Interviewer: What surface of the target, a DUF2173 family protein, does this nanobody cover? Here are the sequences.

Target: MSDLKTLSSMPGTVAAFQFDEEGRFEDAVITDDVVIDRDTLDLLGHLCVANMAIGAMQARGWEGMSDVKGFYPVQGFTFVGLDWSAVSRGHQGVVLSNDKADFDAAYKALAG

Starting nanobody: EVQLVESGGGLVQAGGSLRLSCVASGISLKNSGLAWYRQPPGNERDWVATIKDDNTIYADSVKGRFTVSRDNAKNTLYLQMNSLEPEDTATYYCWDNKYDIWGQGTLVTVSS

The two are predicted to dock like this:
């Protein structure tokens, strides 16, 4: 897992957070608490776990149907909203401002 | 005037080492999140590493080979690059999160 203070220094980051296997909130560094708070990060943690489970099932299906490897295991996902986005890998995520974010850097920094 | 100036780039054979420096003027690096990025020829800028309060995160492609550090007394960010490979060829830039400023870059060429 990457250091949350260091993750929060990535471009456009408003929060870096960590959650358990069920998606329950564990810890965060929040740089803009007007945008996001701990209750929202707990909901987002649960969303992250649910999306990874669905994505894993889909990725296995795609490999089976296509006979092409590389879809599974799912490494992470990016949820792009209108003004704000989230990137998650493993049990960590970052919430980003779309106008300042470097999505690729954020994804790589999460490393899983 | 606030400025970041990279230096230490050059031509090196595969397997070699280089140490890049990024000297700040007009600002203190002490409390900033600091990063190295690189732009390979003809490609988009890629994130390399970030440091905050002596905690570091690295892109997978450089982990174990590159080390980021800083010297607050010299107001300088460093990138020690070991076991260099031809795919490390790029212009390397430093970035300060707090002031959202970039250096002009220093070119690293790794020959096979």
């Amino acid at each position: 897992m990457s250091d949350l203070k260091t993750l929060s220094s990535m471009p456009g980051t408003v929060a870096a957070f960590q959650f358990d296997e069920e998606g329950r909130f564990e810890d965060a560094v929040i740089t803009d608490d007007v945008v996001i708070d701990r209750d929202t990060l707990d909901l987002l943690g649960h969303l992250c776990v649910a999306n990874m489970a669905i994505g894993a099932m889909q990725a296995r299906g795609w490999e089976g149907m296509s006979d092409v490897k590389g879809f599974y295991p799912v490494q992470g996902f990016t949820f792009v909203g209108l003004d704000w986005s989230a990137v998650s890998r493993g049990h960590q995520g970052v919430v980003l401002s779309n106008d300042k974010a470097d999505f690729d850097a954020a994804y790589k920094a999460l490393a899983g | 005037e606030v400025q970041l100036v990279e230096s230490g780039g050059g031509l090196v054979q595969a397997g070699g080492s280089l140490r890049l420096s990024c000297v700040a003027s007009g600002i203190s690096l002490k409390n900033s999140g600091l990063a190295w990025y690189r732009q390979p020829p003809g490609n988009e800028r890629d994130w390399v590493a970030t440091i905050k309060d002596d905690n570091t995160i690295y892109a997978d492609s450089v982990k174990g080979r590159f080390t980021v550090s800083r010297d607050n007394a010299k107001n300088t960010l460093y990138l020690q690059m070991n076991s260099l490979e031809p795919e490390d060829t790029a212009t390397y830039y430093c970035w300060d999160n707090k002031y959202d400023i970039w250096g002009q870059g220093t070119l690293v060429t790794v020959s096979s």

Designer: It covers a short helix and its flanking loops near the N-terminus, plus part of a C-terminal helix. The binder's CDR2 lies along target residues Ser2 to Met10, and its CDR3 meets Ser9 and Pro11. Its framework Trp47 rests on the target's Met10, Ala105, Lys108 and Ala109. Numbering is sequential along each chain, without an antibody scheme. All structures and binding outcomes here are computed predictions, not measurements.

Interviewer: Take G33Y/T50P/D53Y. The binder's Thr50 sits against target Thr6 and Met10, while Gly33 grazes Ser9 and Asp53 grazes Lys5. Is this likely to make it stickier?

Designer: No, likely less sticky, and no reliable pose emerges. Proline may distort CDR2, or the tyrosines may crowd the interface. The start remains the parent sequence.

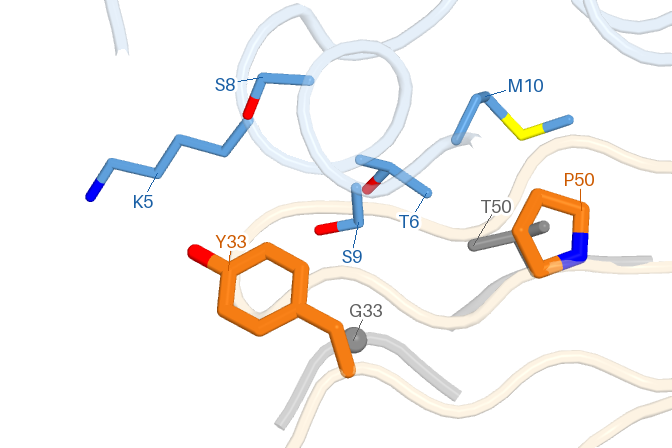
T50P and G33Y near target Lys5, Thr6, Ser9 and Met10, with old side chains gray, new ones orange and the target blue. Only one of the repeated predictions is pictured each time, with dashes for its possible hydrogen bonds; a bond that most other predictions lack is treated as absent in the text.

Interviewer: G33Y/I57L pairs that CDR1 mutation with one at Ile57, which touches the target's Ser2, Thr6, Leu7 and Ala109. Is it a predicted improvement?

Designer: No, a step backward, with an uncertain placement. Leucine is just as hydrophobic but branches differently and may fit less well, though the tyrosine could equally be responsible.

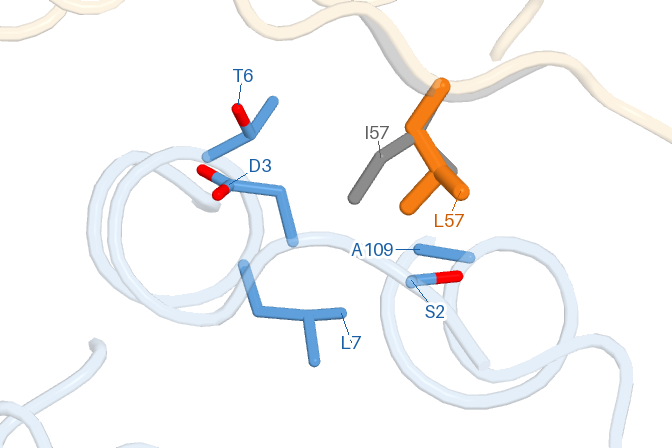
I57L beside target Ser2, Thr6, Leu7 and Ala109.

Interviewer: The binder's Asn97, in CDR3, lies against target Ser9 and hydrogen-bonds to its backbone. I only have budget for better binders. Does N97T qualify?

Designer: It doesn't; predicted binding goes down, and the pose is unsettled. Threonine is shorter and may not reach the backbone as the amide does.

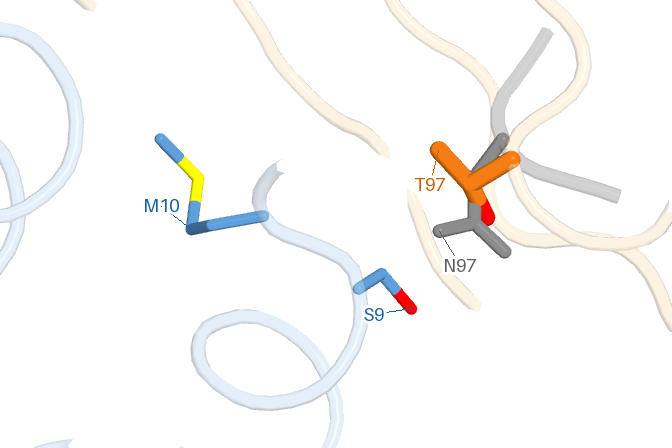
N97T beside target Ser9 and Met10.

Interviewer: Would T50S, at the contact with target Thr6 and Met10, tighten or loosen the grip?

Designer: Loosen it, by prediction, leaving no dependable pose. Serine keeps the hydroxyl but lacks the methyl, so nonpolar contact probably matters here.

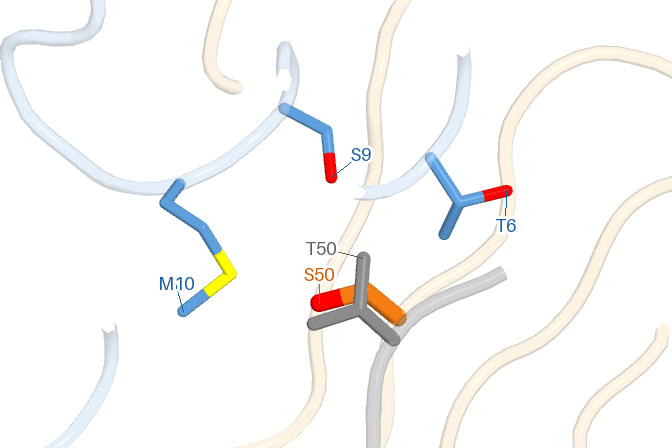
T50S near target Thr6, Ser9 and Met10.

Interviewer: The binder's Ile51 only brushes target Thr6. Asn55 touches Asp3 and makes a backbone hydrogen bond to Thr6. Does I51V/N55D impair binding?

Designer: Yes, predicted binding is impaired, and the model cannot place the binder firmly. A new negative charge near the target's Asp3 could be repelled, although the valine's effect isn't separated.

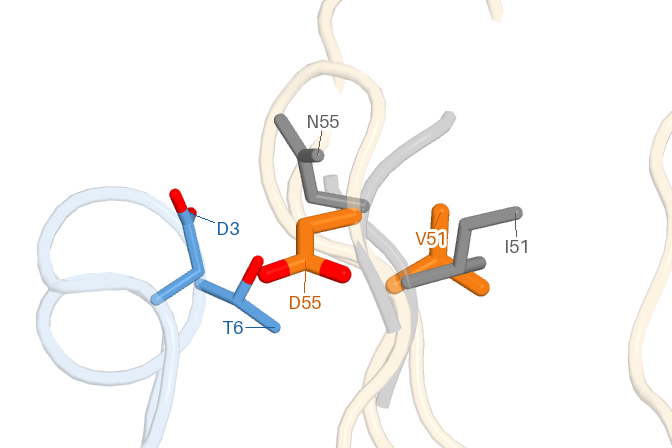
N55D and I51V near target Asp3 and Thr6.

Interviewer: T50L/I57N alters the binder's contacts with target Thr6 and Met10, and with the patch around Leu7 and Ala109. Is it predicted to strengthen or weaken binding?

Designer: To weaken it, with no trustworthy pose. A polar amide at 57 probably suits that nonpolar patch poorly, so leucine at 50 can't be judged alone.

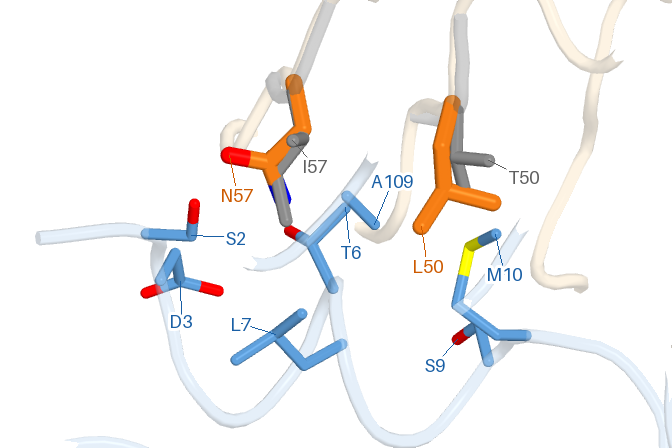
I57N and T50L near target Thr6, Leu7, Met10 and Ala109.

Interviewer: In T50M/K52S, Thr50 changes along with Lys52, which lies against the target's Lys5 and Thr6. Is the binder likely to be stickier?

Designer: Yes, likely stickier, and this becomes the parent sequence. Met50 reaches target Ser9 as well as Thr6 and Met10, while Ser52 touches only Thr6. The binder's Asp53 gains contact and a salt bridge with Lys5, and its framework Tyr37 hydrogen-bonds to Asp102. Flexible methionine may fill the space better, and serine removes a positive charge beside Lys5. Either could explain the gain.

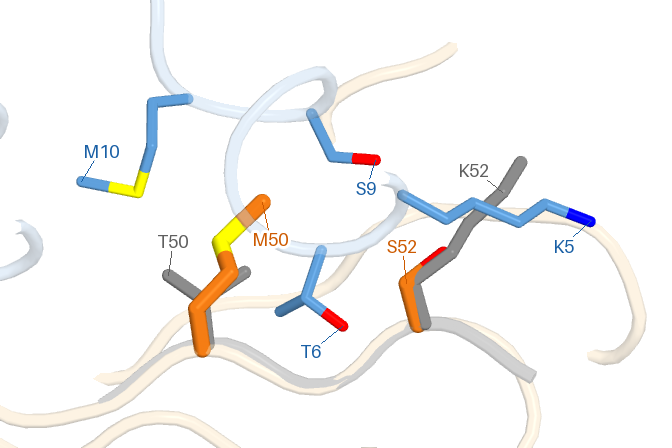
T50M and K52S near target Lys5, Thr6, Ser9 and Met10.

Interviewer: M50W/W95S/N97I replaces that methionine, the CDR3 tryptophan resting on target Pro11, and the asparagine bonded to Ser9. Does the prediction improve on the parent sequence?

Designer: No, it's a large step backward, without a credible pose. Tryptophan may be too bulky at 50, serine offers Pro11 little surface, and isoleucine's side chain cannot hydrogen-bond.

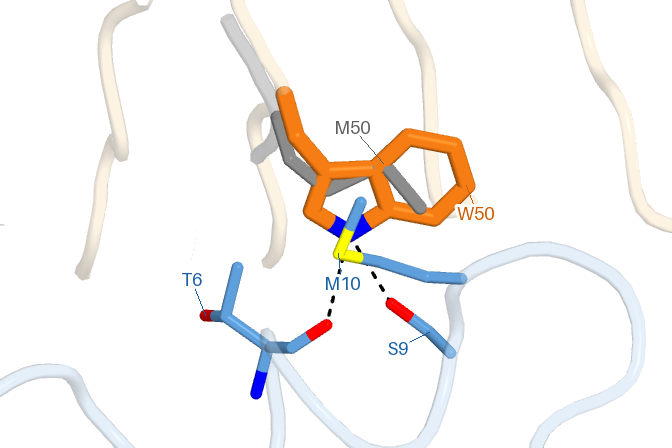
M50W near target Thr6, Ser9 and Met10.

Interviewer: I51P/W95Q changes a light contact with target Thr6 and the ring against Pro11. Does it earn a place in my budget?

Designer: It doesn't; predicted binding drops sharply and the placement is uncertain. Aromatic rings stack well on proline, which glutamine cannot match, and the binder's new proline may disturb CDR2's backbone.

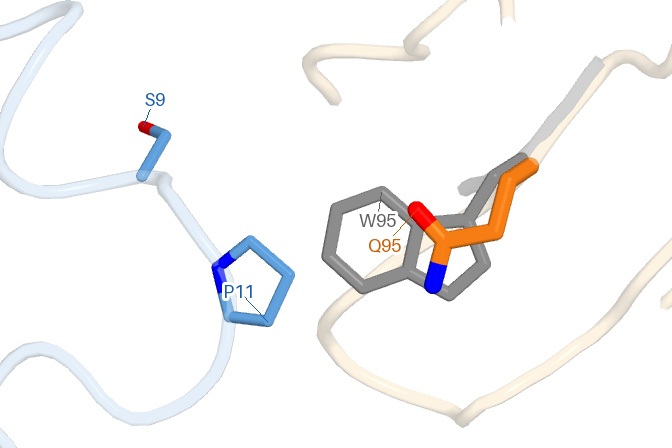
W95Q beside target Ser9 and Pro11.

Interviewer: For G33A/I51K/N55G, the binder's Gly33 and Ile51 skim target Ser9 and Thr6, while Asn55 touches Asp3 and bonds to Thr6. Tighter grip or looser?

Designer: Much tighter, as modelled, making this the parent sequence. Ala33 and Lys51 remain marginal contacts. Gly55 keeps the backbone bond to Thr6 but leaves Asp3, and Ser52 gains a hydrogen bond to Thr6. The binder's Asp53 loses its contact and salt bridge with Lys5; Asp54 now touches Lys5, though it sits near the like-charged Asp3. Glycine may let the loop settle around Thr6, but its contribution isn't isolated.

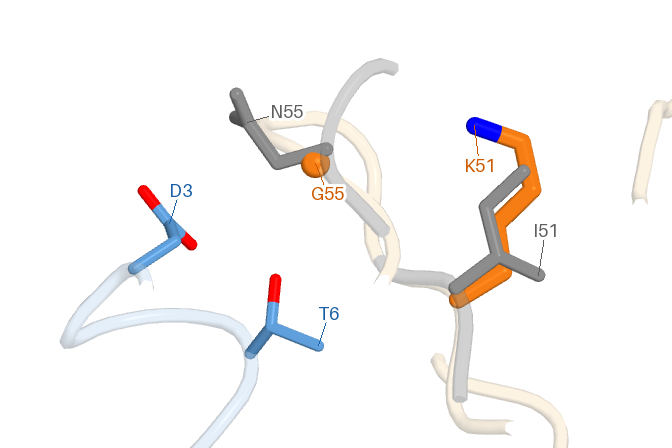
N55G and I51K near target Asp3 and Thr6.

Interviewer: A33Y/I57F puts rings at the slight contact with target Ser9 and at the patch formed by Ser2, Thr6, Leu7 and Ala109. Does it impair binding?

Designer: Yes, severely in the prediction, with no settled pose. Either ring could be too large for its space.

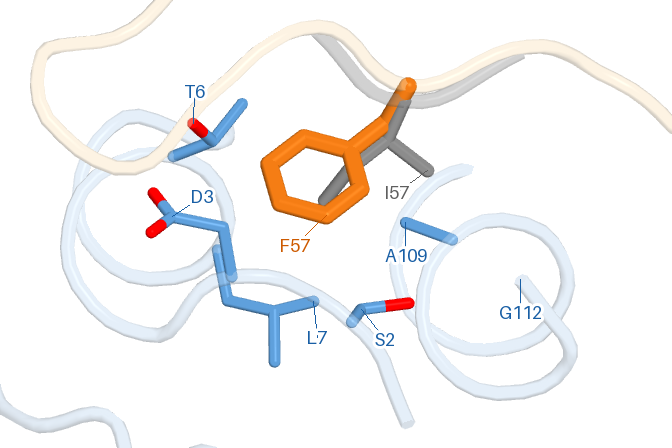
I57F near target Ser2, Thr6, Leu7 and Ala109.

Interviewer: A33G restores glycine where alanine just grazes target Ser9. Is it predicted to strengthen or weaken binding?

Designer: To strengthen it, so it joins the parent sequence. Gly33 still only grazes Ser9, while the binder's Ser52 adds contact with Lys5. The local contacts don't explain the gain. It does suggest that the earlier jump came from I51K, N55G or both.

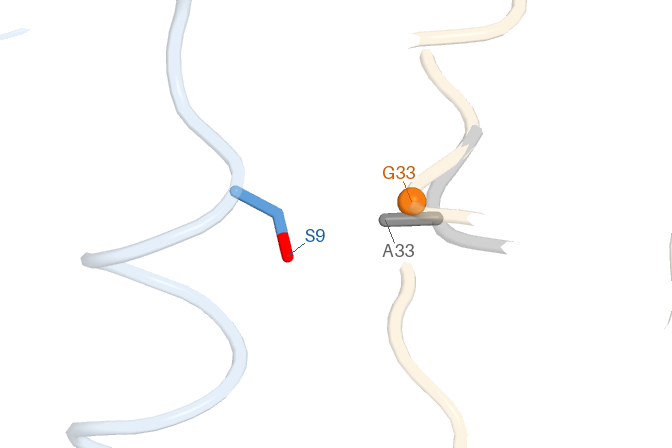
A33G beside target Ser9.

Interviewer: Consider M50T/S52R/W95Y. Met50 contacts target Thr6, Ser9 and Met10, Ser52 touches Lys5 and bonds to Thr6, and Trp95 covers Pro11. Likely stickier?

Designer: No, likely far less sticky, and the model finds no convincing pose. Arginine brings bulk and positive charge back beside Lys5, while the other mutations shrink contact residues. Any of these could contribute.

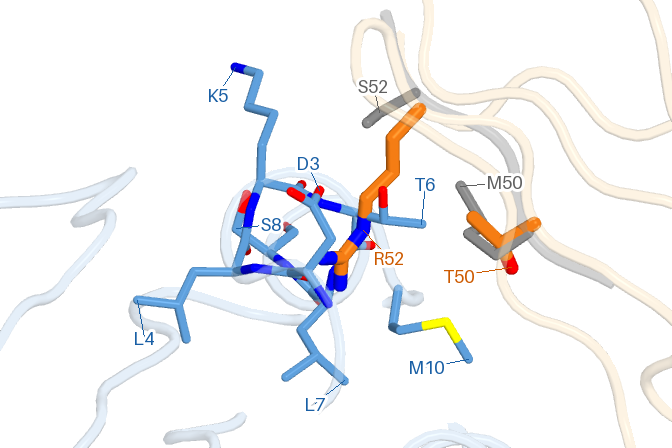
S52R and M50T near target Lys5, Thr6 and Met10.

Interviewer: M50T/S52A/G55N changes three binder residues that meet target Thr6, with Ser52 and Gly55 hydrogen-bonding to it. Is that a predicted improvement?

Designer: No, a major step backward, with the pose in doubt. Alanine lacks serine's hydroxyl, and positions 50 and 55 revert to their starting residues, which together may undo the fit around Thr6.

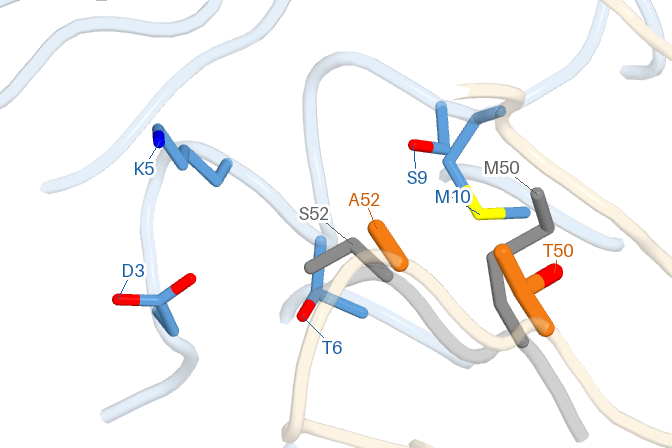
M50T and S52A near target Lys5, Thr6, Ser9 and Met10.

Interviewer: S52Q alone replaces the serine that touches target Lys5 and bonds to Thr6. Does it qualify for my budget?

Designer: It doesn't; predicted binding falls steeply. Gln52 contacts Ser9 instead, losing Lys5 and Thr6, and the binder's Asp54 leaves both Lys5 and Asp3. The longer side chain probably cannot fit where serine does, displacing the loop.

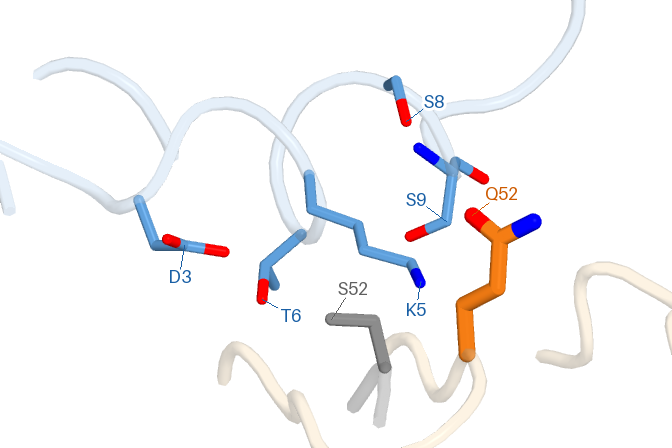
S52Q near target Lys5, Thr6 and Ser9.

Interviewer: S52T/G55A adds a methyl to each of those residues hydrogen-bonding to target Thr6. Would it tighten or loosen the grip?

Designer: Loosen it greatly, the model says. Thr52 keeps its contact and bond with Thr6 but loses Lys5. Ala55 touches Asp3 and loses the backbone bond. The binder's Asp54 forms a salt bridge with Lys5 and escapes Asp3, yet that doesn't compensate. A close fit at Thr6 seems to matter more than this charge pairing.

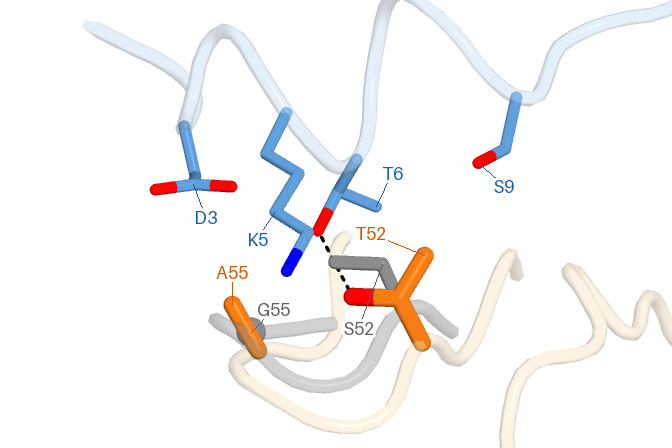
S52T and G55A near target Asp3, Lys5 and Thr6.

Interviewer: S52G/D54E/W95H changes the serine bonded to target Thr6, the aspartate by Asp3 and Lys5, and the tryptophan on Pro11. Does it impair binding?

Designer: Yes, predicted binding suffers badly, and no firm pose appears. Glycine gives up the hydroxyl, histidine offers a smaller ring, and glutamate keeps the charge near Asp3. Their effects can't be untangled.

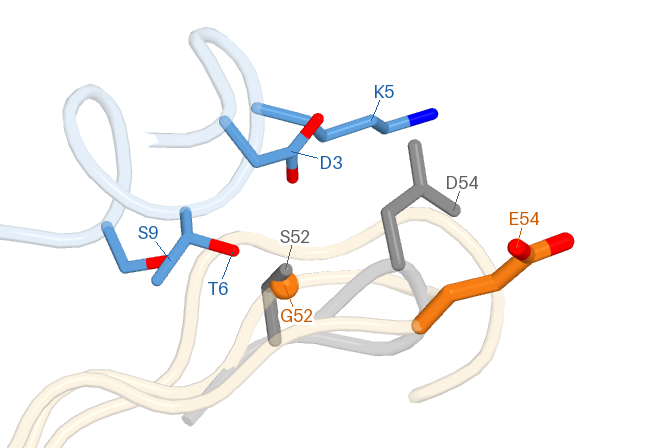
S52G and D54E near target Asp3, Lys5 and Thr6.

Interviewer: S52T/G55D/T56E changes both hydrogen-bonding partners of target Thr6, plus Thr56, which merely brushes it. Is binding predicted to strengthen or weaken?

Designer: To weaken greatly. Thr52 still bonds to Thr6 but loses Lys5. Asp55 loses the backbone bond and presses against the like-charged Asp3, and Glu56 makes no lasting contact. The binder's Asp54 leaves Lys5 and Asp3, and Ile57 loses Leu7. Repulsion and the loss of glycine's flexibility may both shift the loop.

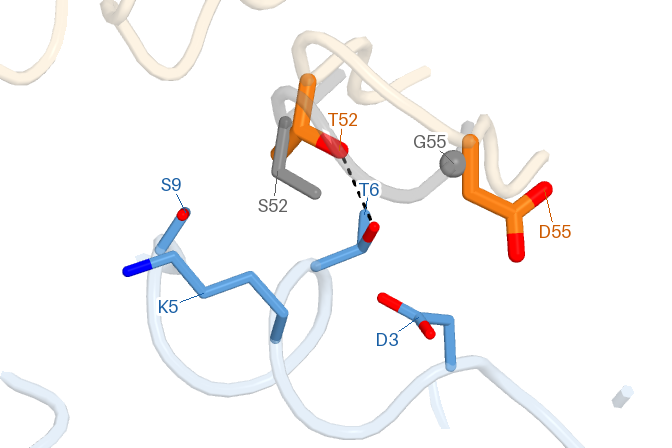
S52T and G55D near target Asp3, Lys5 and Thr6.

Interviewer: Which design comes out best overall?

Designer: The one carrying T50M/I51K/K52S/N55G. Its predicted binding is far better than the start's, and its modelled interface is confident.

Final nanobody: EVQLVESGGGLVQAGGSLRLSCVASGISLKNSGLAWYRQPPGNERDWVAMKSDDGTIYADSVKGRFTVSRDNAKNTLYLQMNSLEPEDTATYYCWDNKYDIWGQGTLVTVSS

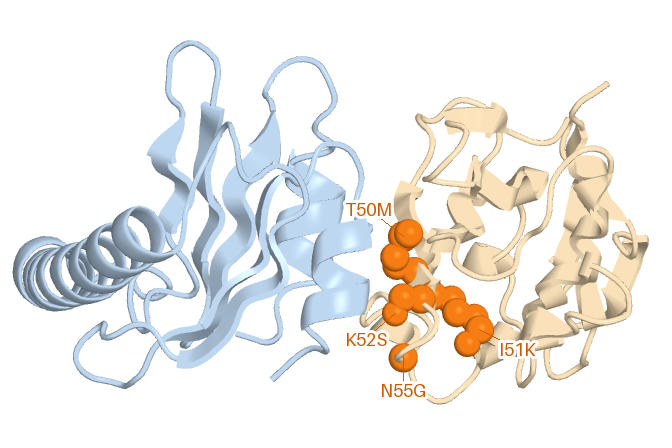
The final complex, with the target pale blue, the binder pale orange and side chains that differ from the start as orange spheres.

Interviewer: What does this target want from a binder?

Designer: The predictions favor a CDR2 fitted closely around target Thr6. That means flexible, nonpolar methionine at 50, a small hydroxyl at 52, glycine at 55 for the backbone bond, and isoleucine at 57 against Leu7 and Ala109. Lys51 comes with that set, though its role is unclear. Elsewhere they favor glycine at 33, tryptophan at 95 on Pro11, and the Asn97 amide at Ser9's backbone.

The framework contributes too, although no mutation probes it. Trp47 rests on the target's Met10 and C-terminal helix, Tyr37 hydrogen-bonds to Asp102, and Asp46 forms a salt bridge with Lys108.

The predictions disfavor long side chains at 52, serine at 50 and threonine at 97. With less certainty, because the mutations come in groups, they also argue against aromatic rings at 33, 50 or 57, proline at 50 or 51, and a negative charge at 55 beside the target's Asp3.